Side-chain chemistry at a helical site on a DUF721 domain

A binding site made largely of helices offers few free backbone groups for hydrogen bonding, so a partner must recognize it mainly through side chains. This site, on a DUF721 domain-containing protein from Ilumatobacteraceae, mixes aliphatic and aromatic surface with polar groups. The problem is to cover the nonpolar surface without burying polar atoms that have no partner. All structures and effects described here are computed, not measured, with each predicted complex assessed at its interface.

Target sequence: MTSQDRDPVSISESVNSVVNALFGPGGASVGGVFGQWEEVVGDQVAAHVRPIRLDGTHLVVEVDDPAWATQVEFLSSTIISRVSEVVGATIDRIEITVGRPT

Starting binder, a 91-residue minibinder: MSEERKREIREKAEKALKSFNANFSVFLDMVKGLGIKGEELKELFEERVKIIDAPAEEVMAEMSEELKEEFKRKLEEIKKKHEEKVKKLLQ

This is the structural model for those sequences.
């Protein structure tokens, strides 16, 4: 089992750290931004754009190439609206990181 | 101008066209996934098309008129291809 050290913030190593990284603080829900991401953006987009962290109202996503980053930026207000509609979570900005392809 | 400079300008043009095409393709995948339809889809596509005007002019800045005509024709083909895909989504 890989220990949870993916979050740069100081966290204790535990199941709670993994749940928090996937569902946000205090979350153990199947829902949330992480659990409903494919419903928010669709299967094809989810393969290339992945939520990796939710810091309050700042959503951090990882993309696998610059074209996806460009379009996430272009459509960020729509993504924020879909998150509100589908998940009920409030997001006020999306931060994009370019990561390794999977 | 030298043949090497001409080649560099053509390579830049090809990279730009490939990038424009990839960005339109990703845009279409995203609007489908986000459920964007109707007037919003039409408006966003029109804005997407306008956004490439400035980068396209930058790429053409060093081109001969012959290469500009070729580049404009290829860019128009890319725009029309993706416009047709948008029209199908609107039906």
């Amino acid at each position: 089992m890989t220990s949870q050290d993916r979050d740069p913030v100081s966290i204790s190593e535990s199941v709670n750290s993994v749940v928090n990284a996937l569902f946000g603080p205090g979350g153990a829900s199947v829902g949330g931004v992480f659990g409903q991401w494919e419903e928010v953006v669709g299967d094809q987009v989810a393969a290339h754009v992945r939520p990796i962290r939710l810091d309050g109202t700042h959503l951090v996503v990882e993309v696998d190439d610059p074209a996806w980053a460009t379009q996430v930026e272009f459509l960020s207000s729509t993504i924020i609206s879909r998150v509100s509609e589908v998940v009920g979570a409030t997001i006020d900005r999306i931060e994009i990181t370019v990561g390794r392809p999977t | 101008m030298s043949e090497e400079r001409k080649r560099e300008i053509r390579e830049k043009a090809e990279k730009a066209l490939k990038s424009f095409n990839a960005n339109f393709s990703v845009f279409l995948d995203m609007v489908k996934g986000l459920g964007i339809k109707g007037e919003e889809l039409k408006e966003l596509f029109e804005e997407r098309v306008k956004i490439i005007d400035a980068p396209a002019e930058e790429v053409m800045a060093e081109m001969s008129e012959e290469l500009k005509e070729e580049f404009k024709r290829k860019l128009e083909e890319i725009k029309k291809k993706h416009e047709e895909k948008v029209k199908k989504l609107l039906q």

The binder's first helix places N23, V26, F27, M30 and L34 along the target, from A67 and W68 to I79 and R82. The binder's loop residue I36 touches target T78, while L44, E47, R48 and I51 of its second helix gather around target F74. Each design carries replacements in the binder and is compared with the parent sequence, the best design up to that point.

With E47K+R48H, predicted binding is essentially unchanged. Both second-helix positions still touch target F74 despite the charge reversal at 47, and the histidine adds a hydrogen bond to target Q71. The extra bond brings no net gain in this pair, and the parent sequence stays.

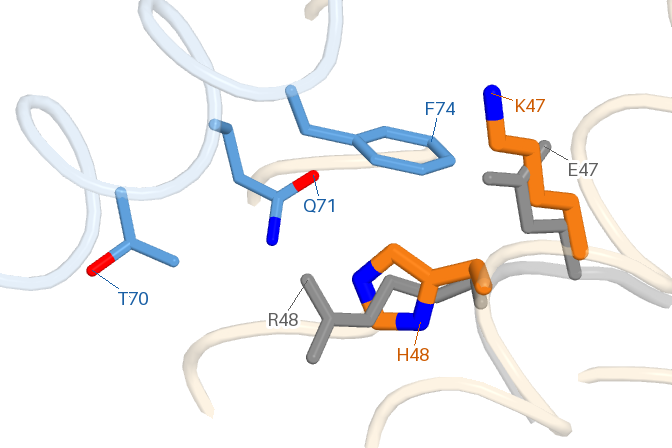
E47K+R48H beside target T70, Q71 and F74, with old side chains gray, new ones orange and target residues blue. Here and below, any dashes link polar atoms that lie close in one sampled model; some don't hold up in repeat predictions, and the text doesn't count them.

V26I+L44F is predicted to be tolerated, without a clear gain. Isoleucine keeps the valine's contacts with target A67, W68 and Q71, and phenylalanine keeps the leucine's with target F74 and L75, although binder F27 loses touch with Q71. Both positions seem to have room for these larger hydrophobic residues, but neither is adopted.

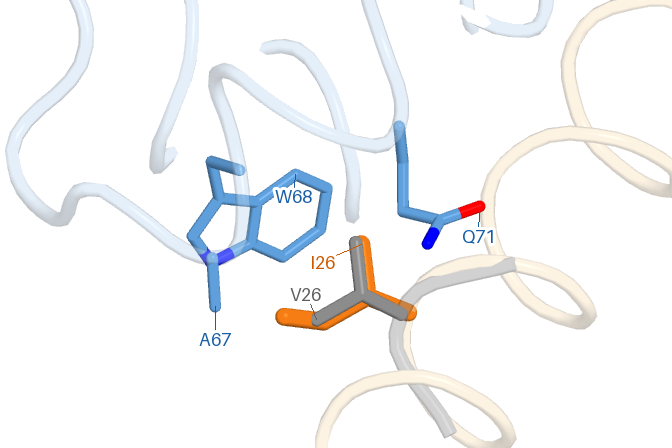
V26I with target A67, W68 and Q71.

D29N+E47V is much less likely to bind, by the model, and yields no reliable complex. In the parent sequence, binder D29 only grazes target Q44, V45 and W68, while E47 rests on target F74. Each replacement removes a negative charge and valine is a poor helix former, but neither can be singled out as the cause.

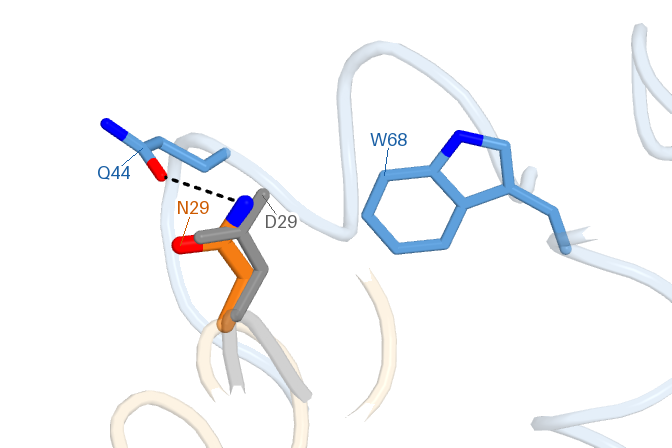
D29N with target Q44 and W68.

F27D+L44M is predicted to be severely damaging, leaving the binder's placement uncertain. Binder F27 normally lies against target Q71, F74 and L75, with L44 sharing the last two. Methionine stays nonpolar, so the short, charged aspartate is the likelier culprit, though this pair cannot establish that.

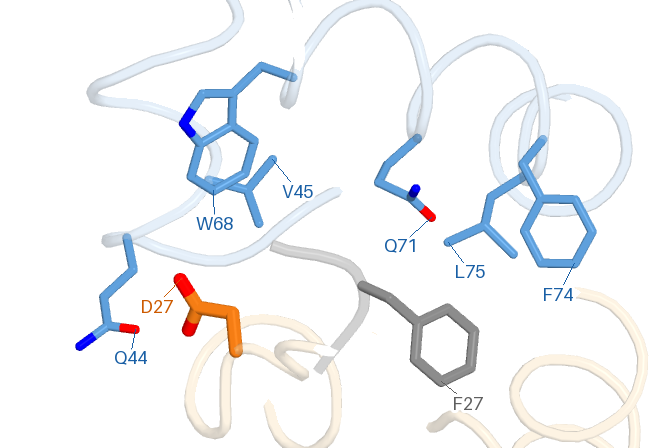
F27D, overlaid on the earlier pose, with target Q44, V45, W68, Q71, F74 and L75.

With A22R+L34E, computed binding goes down sharply, and no dependable binding mode emerges. Binder A22 merely brushes target A67, whereas L34 nestles among target V41, L75, T78, I79 and R82. A carboxylate would plausibly be costly to bury there, even near an arginine, although the replacement at 22 may contribute.

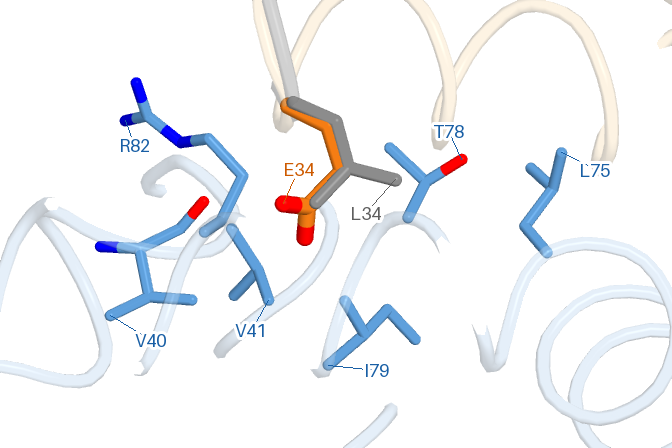
L34E, superposed on the earlier pose, with target V40, V41, L75, T78, I79 and R82.

For E47M alone, predicted binding is reduced. Methionine touches target F74 just as glutamate does, so the contacts do not explain the loss. A more hydrophobic side chain beside an aromatic ring is not automatically an advantage.

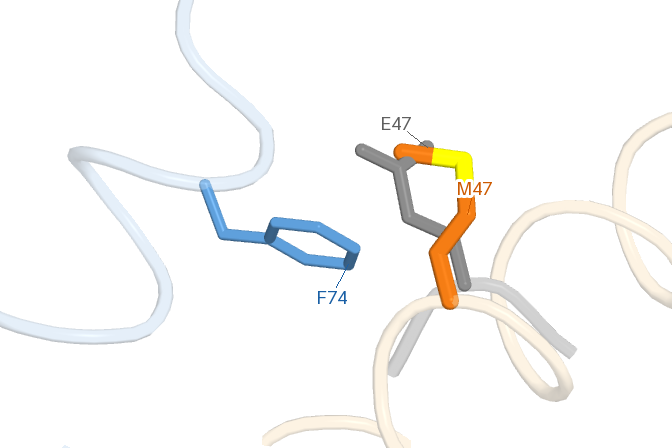
E47M with target F74.

L34E+I36L is predicted to be very harmful, and the model cannot settle on a complex. Glutamate again replaces the leucine that sits among target V41, L75 and I79, while the loop residue on target T78 changes shape. The recurrence casts suspicion on L34E without isolating it.

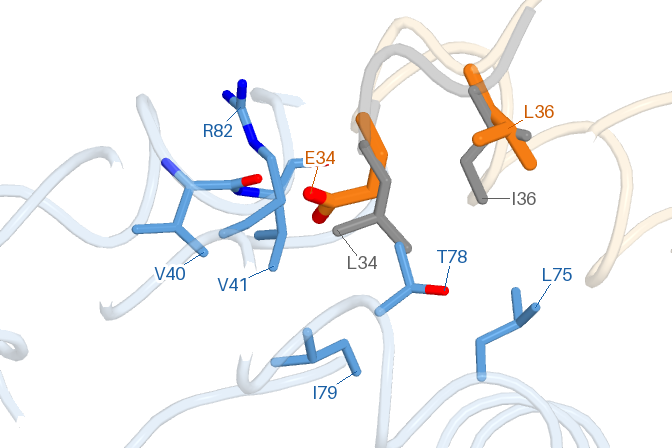
L34E+I36L, overlaid on the earlier pose, with target V40, V41, L75, T78, I79 and R82.

M30Q makes the binder far less likely to bind, by the model, with no convincing placement. Binder M30 occupies the middle of the site, against target V45, W68, Q71, V72, L75 and I79. Glutamine is similar in length, so the loss probably reflects an amide giving up water to enter a mostly hydrophobic pocket.

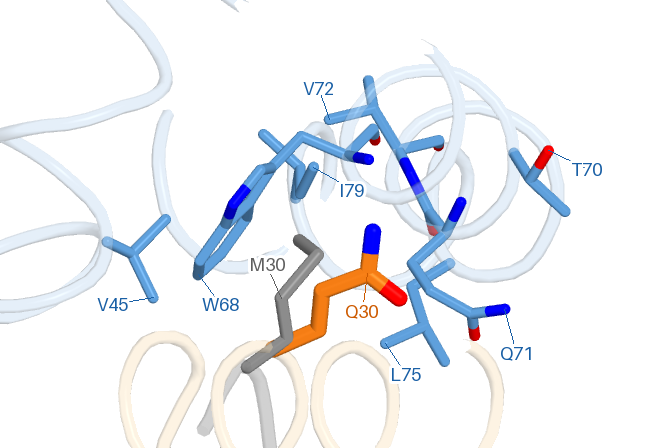
M30Q, superposed on the earlier pose, with target V45, W68, T70, Q71, V72, L75 and I79.

With R48N, predicted binding is improved. Asparagine keeps the arginine's contact with target F74 and adds a hydrogen bond to target Q71, which already bonds to binder N23. A compact, neutral amide may suit this polar spot better than a long cation. Histidine makes such a bond without a net gain alongside E47K, so the bond may not be the whole reason. This design becomes the parent sequence.

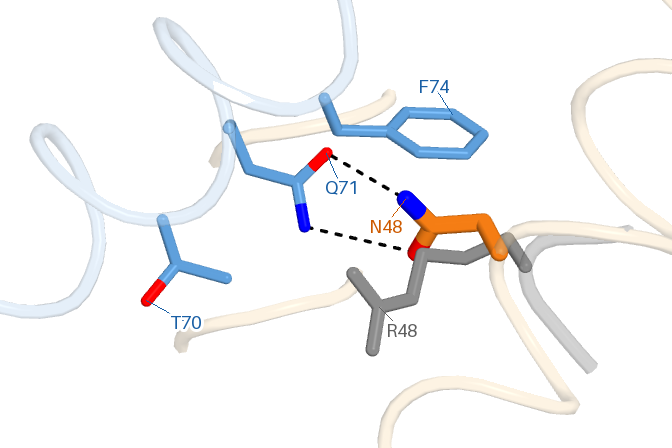
R48N with target T70, Q71 and F74.

V26L is predicted to be strongly damaging. Leucine keeps target W68 but loses A67 and Q71, and binder F27 also parts from Q71. That last loss occurs in the tolerated isoleucine design too, which points to position 26 itself. Valine and isoleucine branch close to the backbone, and that shape probably fits this spot better.

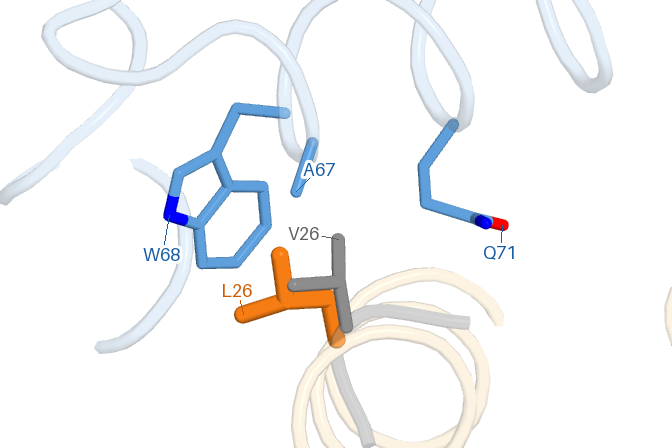
V26L with target A67, W68 and Q71.

Computed binding goes down steeply with G33Y+L34V, and the complex is no longer reliably predicted. Binder G33 skims target V40, V41 and G42, where a tyrosine ring may not fit, while valine may fall short of the pocket that L34 fills. Either could account for the result.

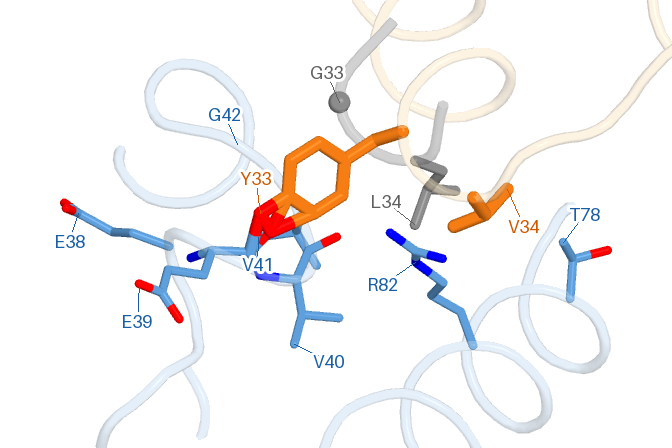
G33Y+L34V with target E38, E39, V40, V41, G42, T78 and R82.

For N23Q+N48F, predicted binding is greatly reduced. Glutamine retains the hydrogen bond to target Q71 and reaches target A67 and T70. Phenylalanine lies against target Q71 and F74 but cannot replace the asparagine's hydrogen bond, and binder F27 loses Q71. Disturbed pairing around Q71 is a plausible cause, with neither replacement isolated.

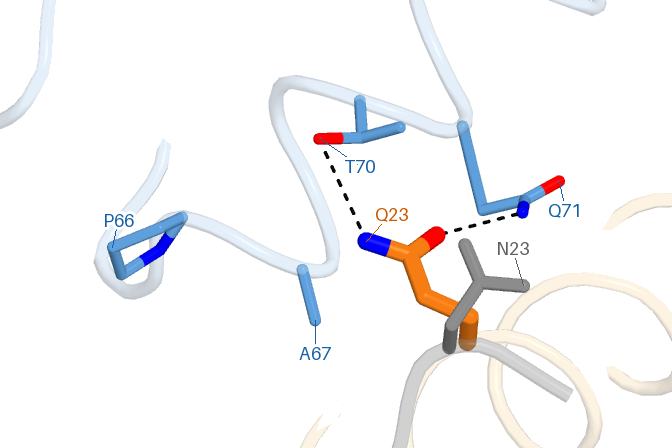
N23Q with target P66, A67, T70 and Q71.

L34A is predicted to be highly damaging and gives no trustworthy complex. A methyl group can hardly span the leucine's contacts with target V41, L75, T78, I79 and R82. Since no charge is introduced, this position appears to need bulk as well as nonpolar character, consistent with the glutamate and valine designs.

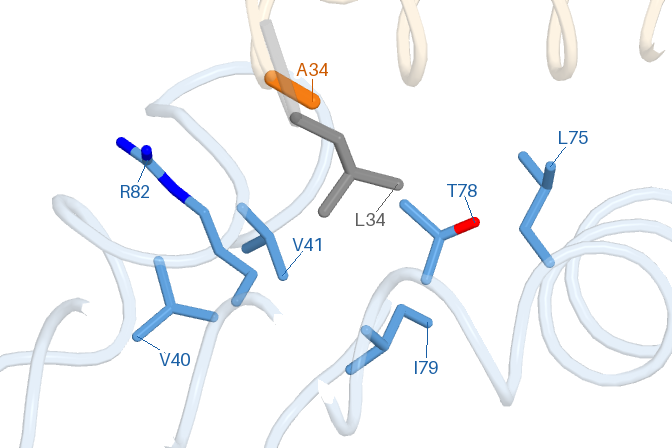
L34A, overlaid on the earlier pose, with target V40, V41, L75, T78, I79 and R82.

N23L+V26L is much less likely to bind, by the model. Binder L23 touches target A67, T70 and Q71, but its hydrogen bond to Q71 now involves backbone, and L26 keeps A67 and W68 while missing Q71. New contacts, from binder F27 to target L75 and binder I51 to target T70, do not compensate. Because V26L is harmful alone, the effect of N23L remains unclear.

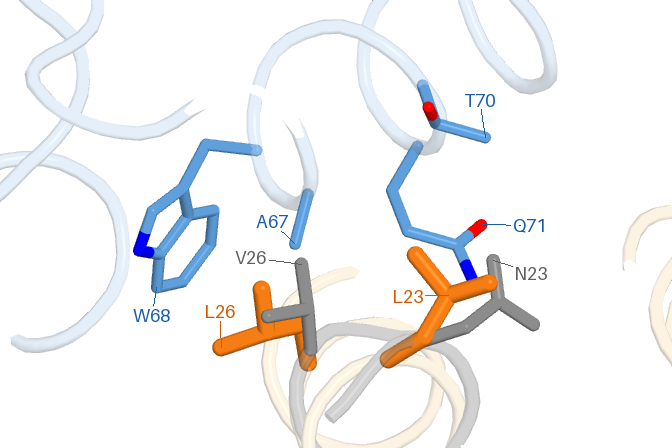
N23L+V26L with target A67, W68, T70 and Q71.

With I36H, computed binding goes down markedly, and the model finds no firm placement. The binder's isoleucine touches only target T78, which makes the size of the effect hard to explain from contacts. It may also help hold the loop that follows L34, a role a polar ring could fill poorly.

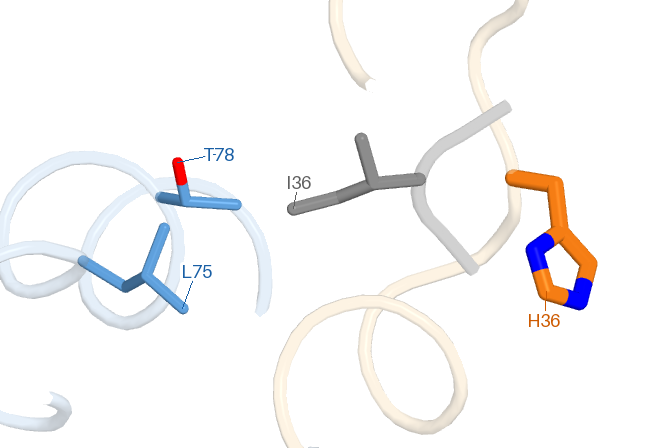
I36H, superposed on the earlier pose, with target L75 and T78.

A22G+L44K is predicted to be harmful. Glycine gives up the faint contact with target A67 and may loosen the first helix. Lysine still reaches target F74 and L75 but brings a charge to a nonpolar patch. The two possible costs cannot be separated.

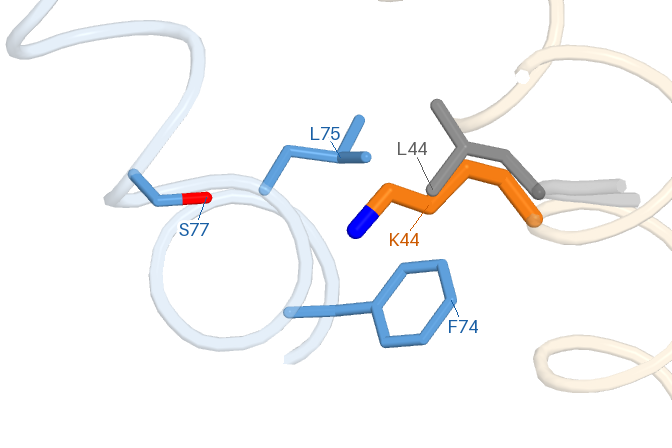
L44K with target F74, L75 and S77.

For I36E, predicted binding is drastically reduced, with no credible complex. A charged side chain replaces the hydrophobic one against target T78. Together with the histidine result, this suggests that the loop position needs nonpolar packing.

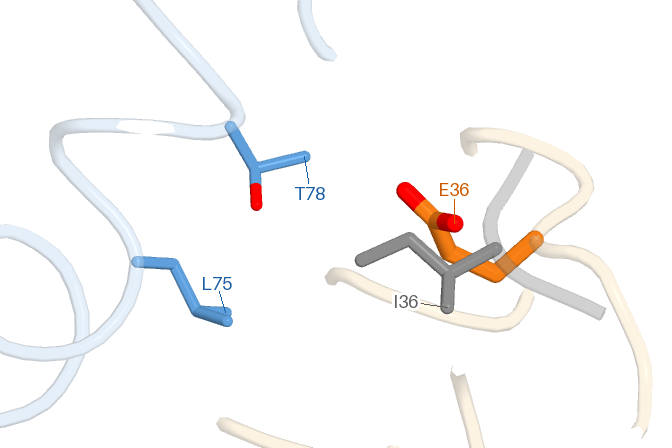
I36E, overlaid on the earlier pose, with target L75 and T78.

F27D alone is predicted to be severely damaging, again leaving the placement unresolved. In this parent sequence the ring lies against target Q71 and F74, and aspartate probably both uncovers that surface and buries a charge. The earlier loss with F27D+L44M therefore need not involve the methionine.

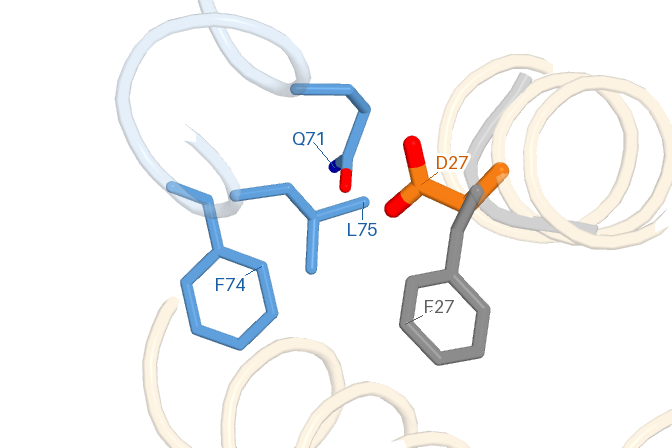
F27D, superposed on the earlier pose, with target Q71, F74 and L75.

D29T+M30L is predicted to be advantageous. Threonine rests against target W68, which aspartate only grazes. Leucine keeps target V45, W68, Q71, V72 and L75 while giving up I79, and binder N23 regains a contact with target A67. Removing a charge beside the tryptophan may help, as may a less flexible hydrophobic residue in the central pocket, but the credit belongs to the pair. Both replacements are carried forward.

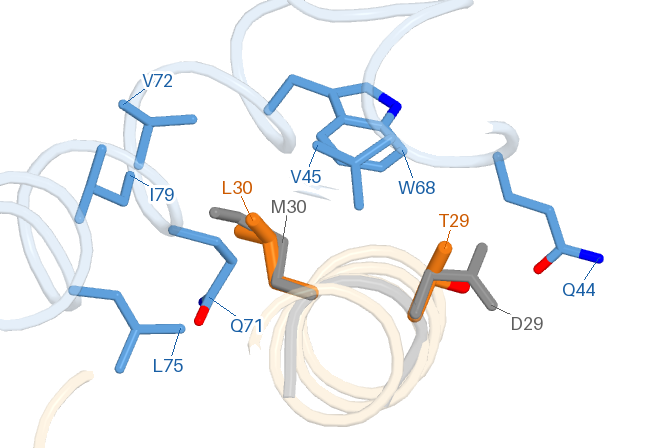
D29T+M30L with target Q44, V45, W68, Q71, V72, L75 and I79.

This design, D29T+M30L+R48N relative to the start, is the best overall. Its complex is confidently modelled, and its predicted binding is greatly improved over the starting binder.

Final sequence: MSEERKREIREKAEKALKSFNANFSVFLTLVKGLGIKGEELKELFEENVKIIDAPAEEVMAEMSEELKEEFKRKLEEIKKKHEEKVKKLLQ

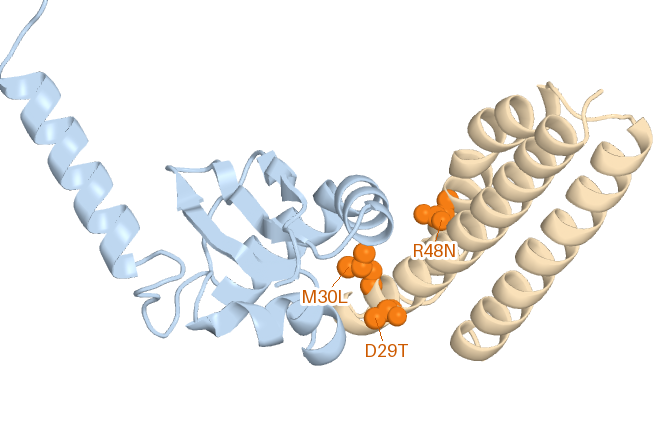
The whole final complex, with the target pale blue, the binder pale orange and side chains that differ from the start as orange spheres.

The predictions favor a hydrophobic core supplied by the binder's first helix and loop: phenylalanine at 27 against target Q71 and F74, leucine or methionine at 30 between target W68 and L75, leucine at 34 toward target V41 and I79, and isoleucine at 36 on target T78. Binder position 26 suits valine and appears to accept isoleucine, while threonine at 29, paired with leucine at 30, adds packing on target W68. Around target F74, the favored binder keeps a hydrophobic residue at 44, along with E47 and I51, and its asparagines at 23 and 48 both hydrogen-bond to target Q71. The predictions argue against polar or charged residues at binder positions 27, 30, 34 and 36, a shortened side chain at 34, leucine at 26 and methionine at 47.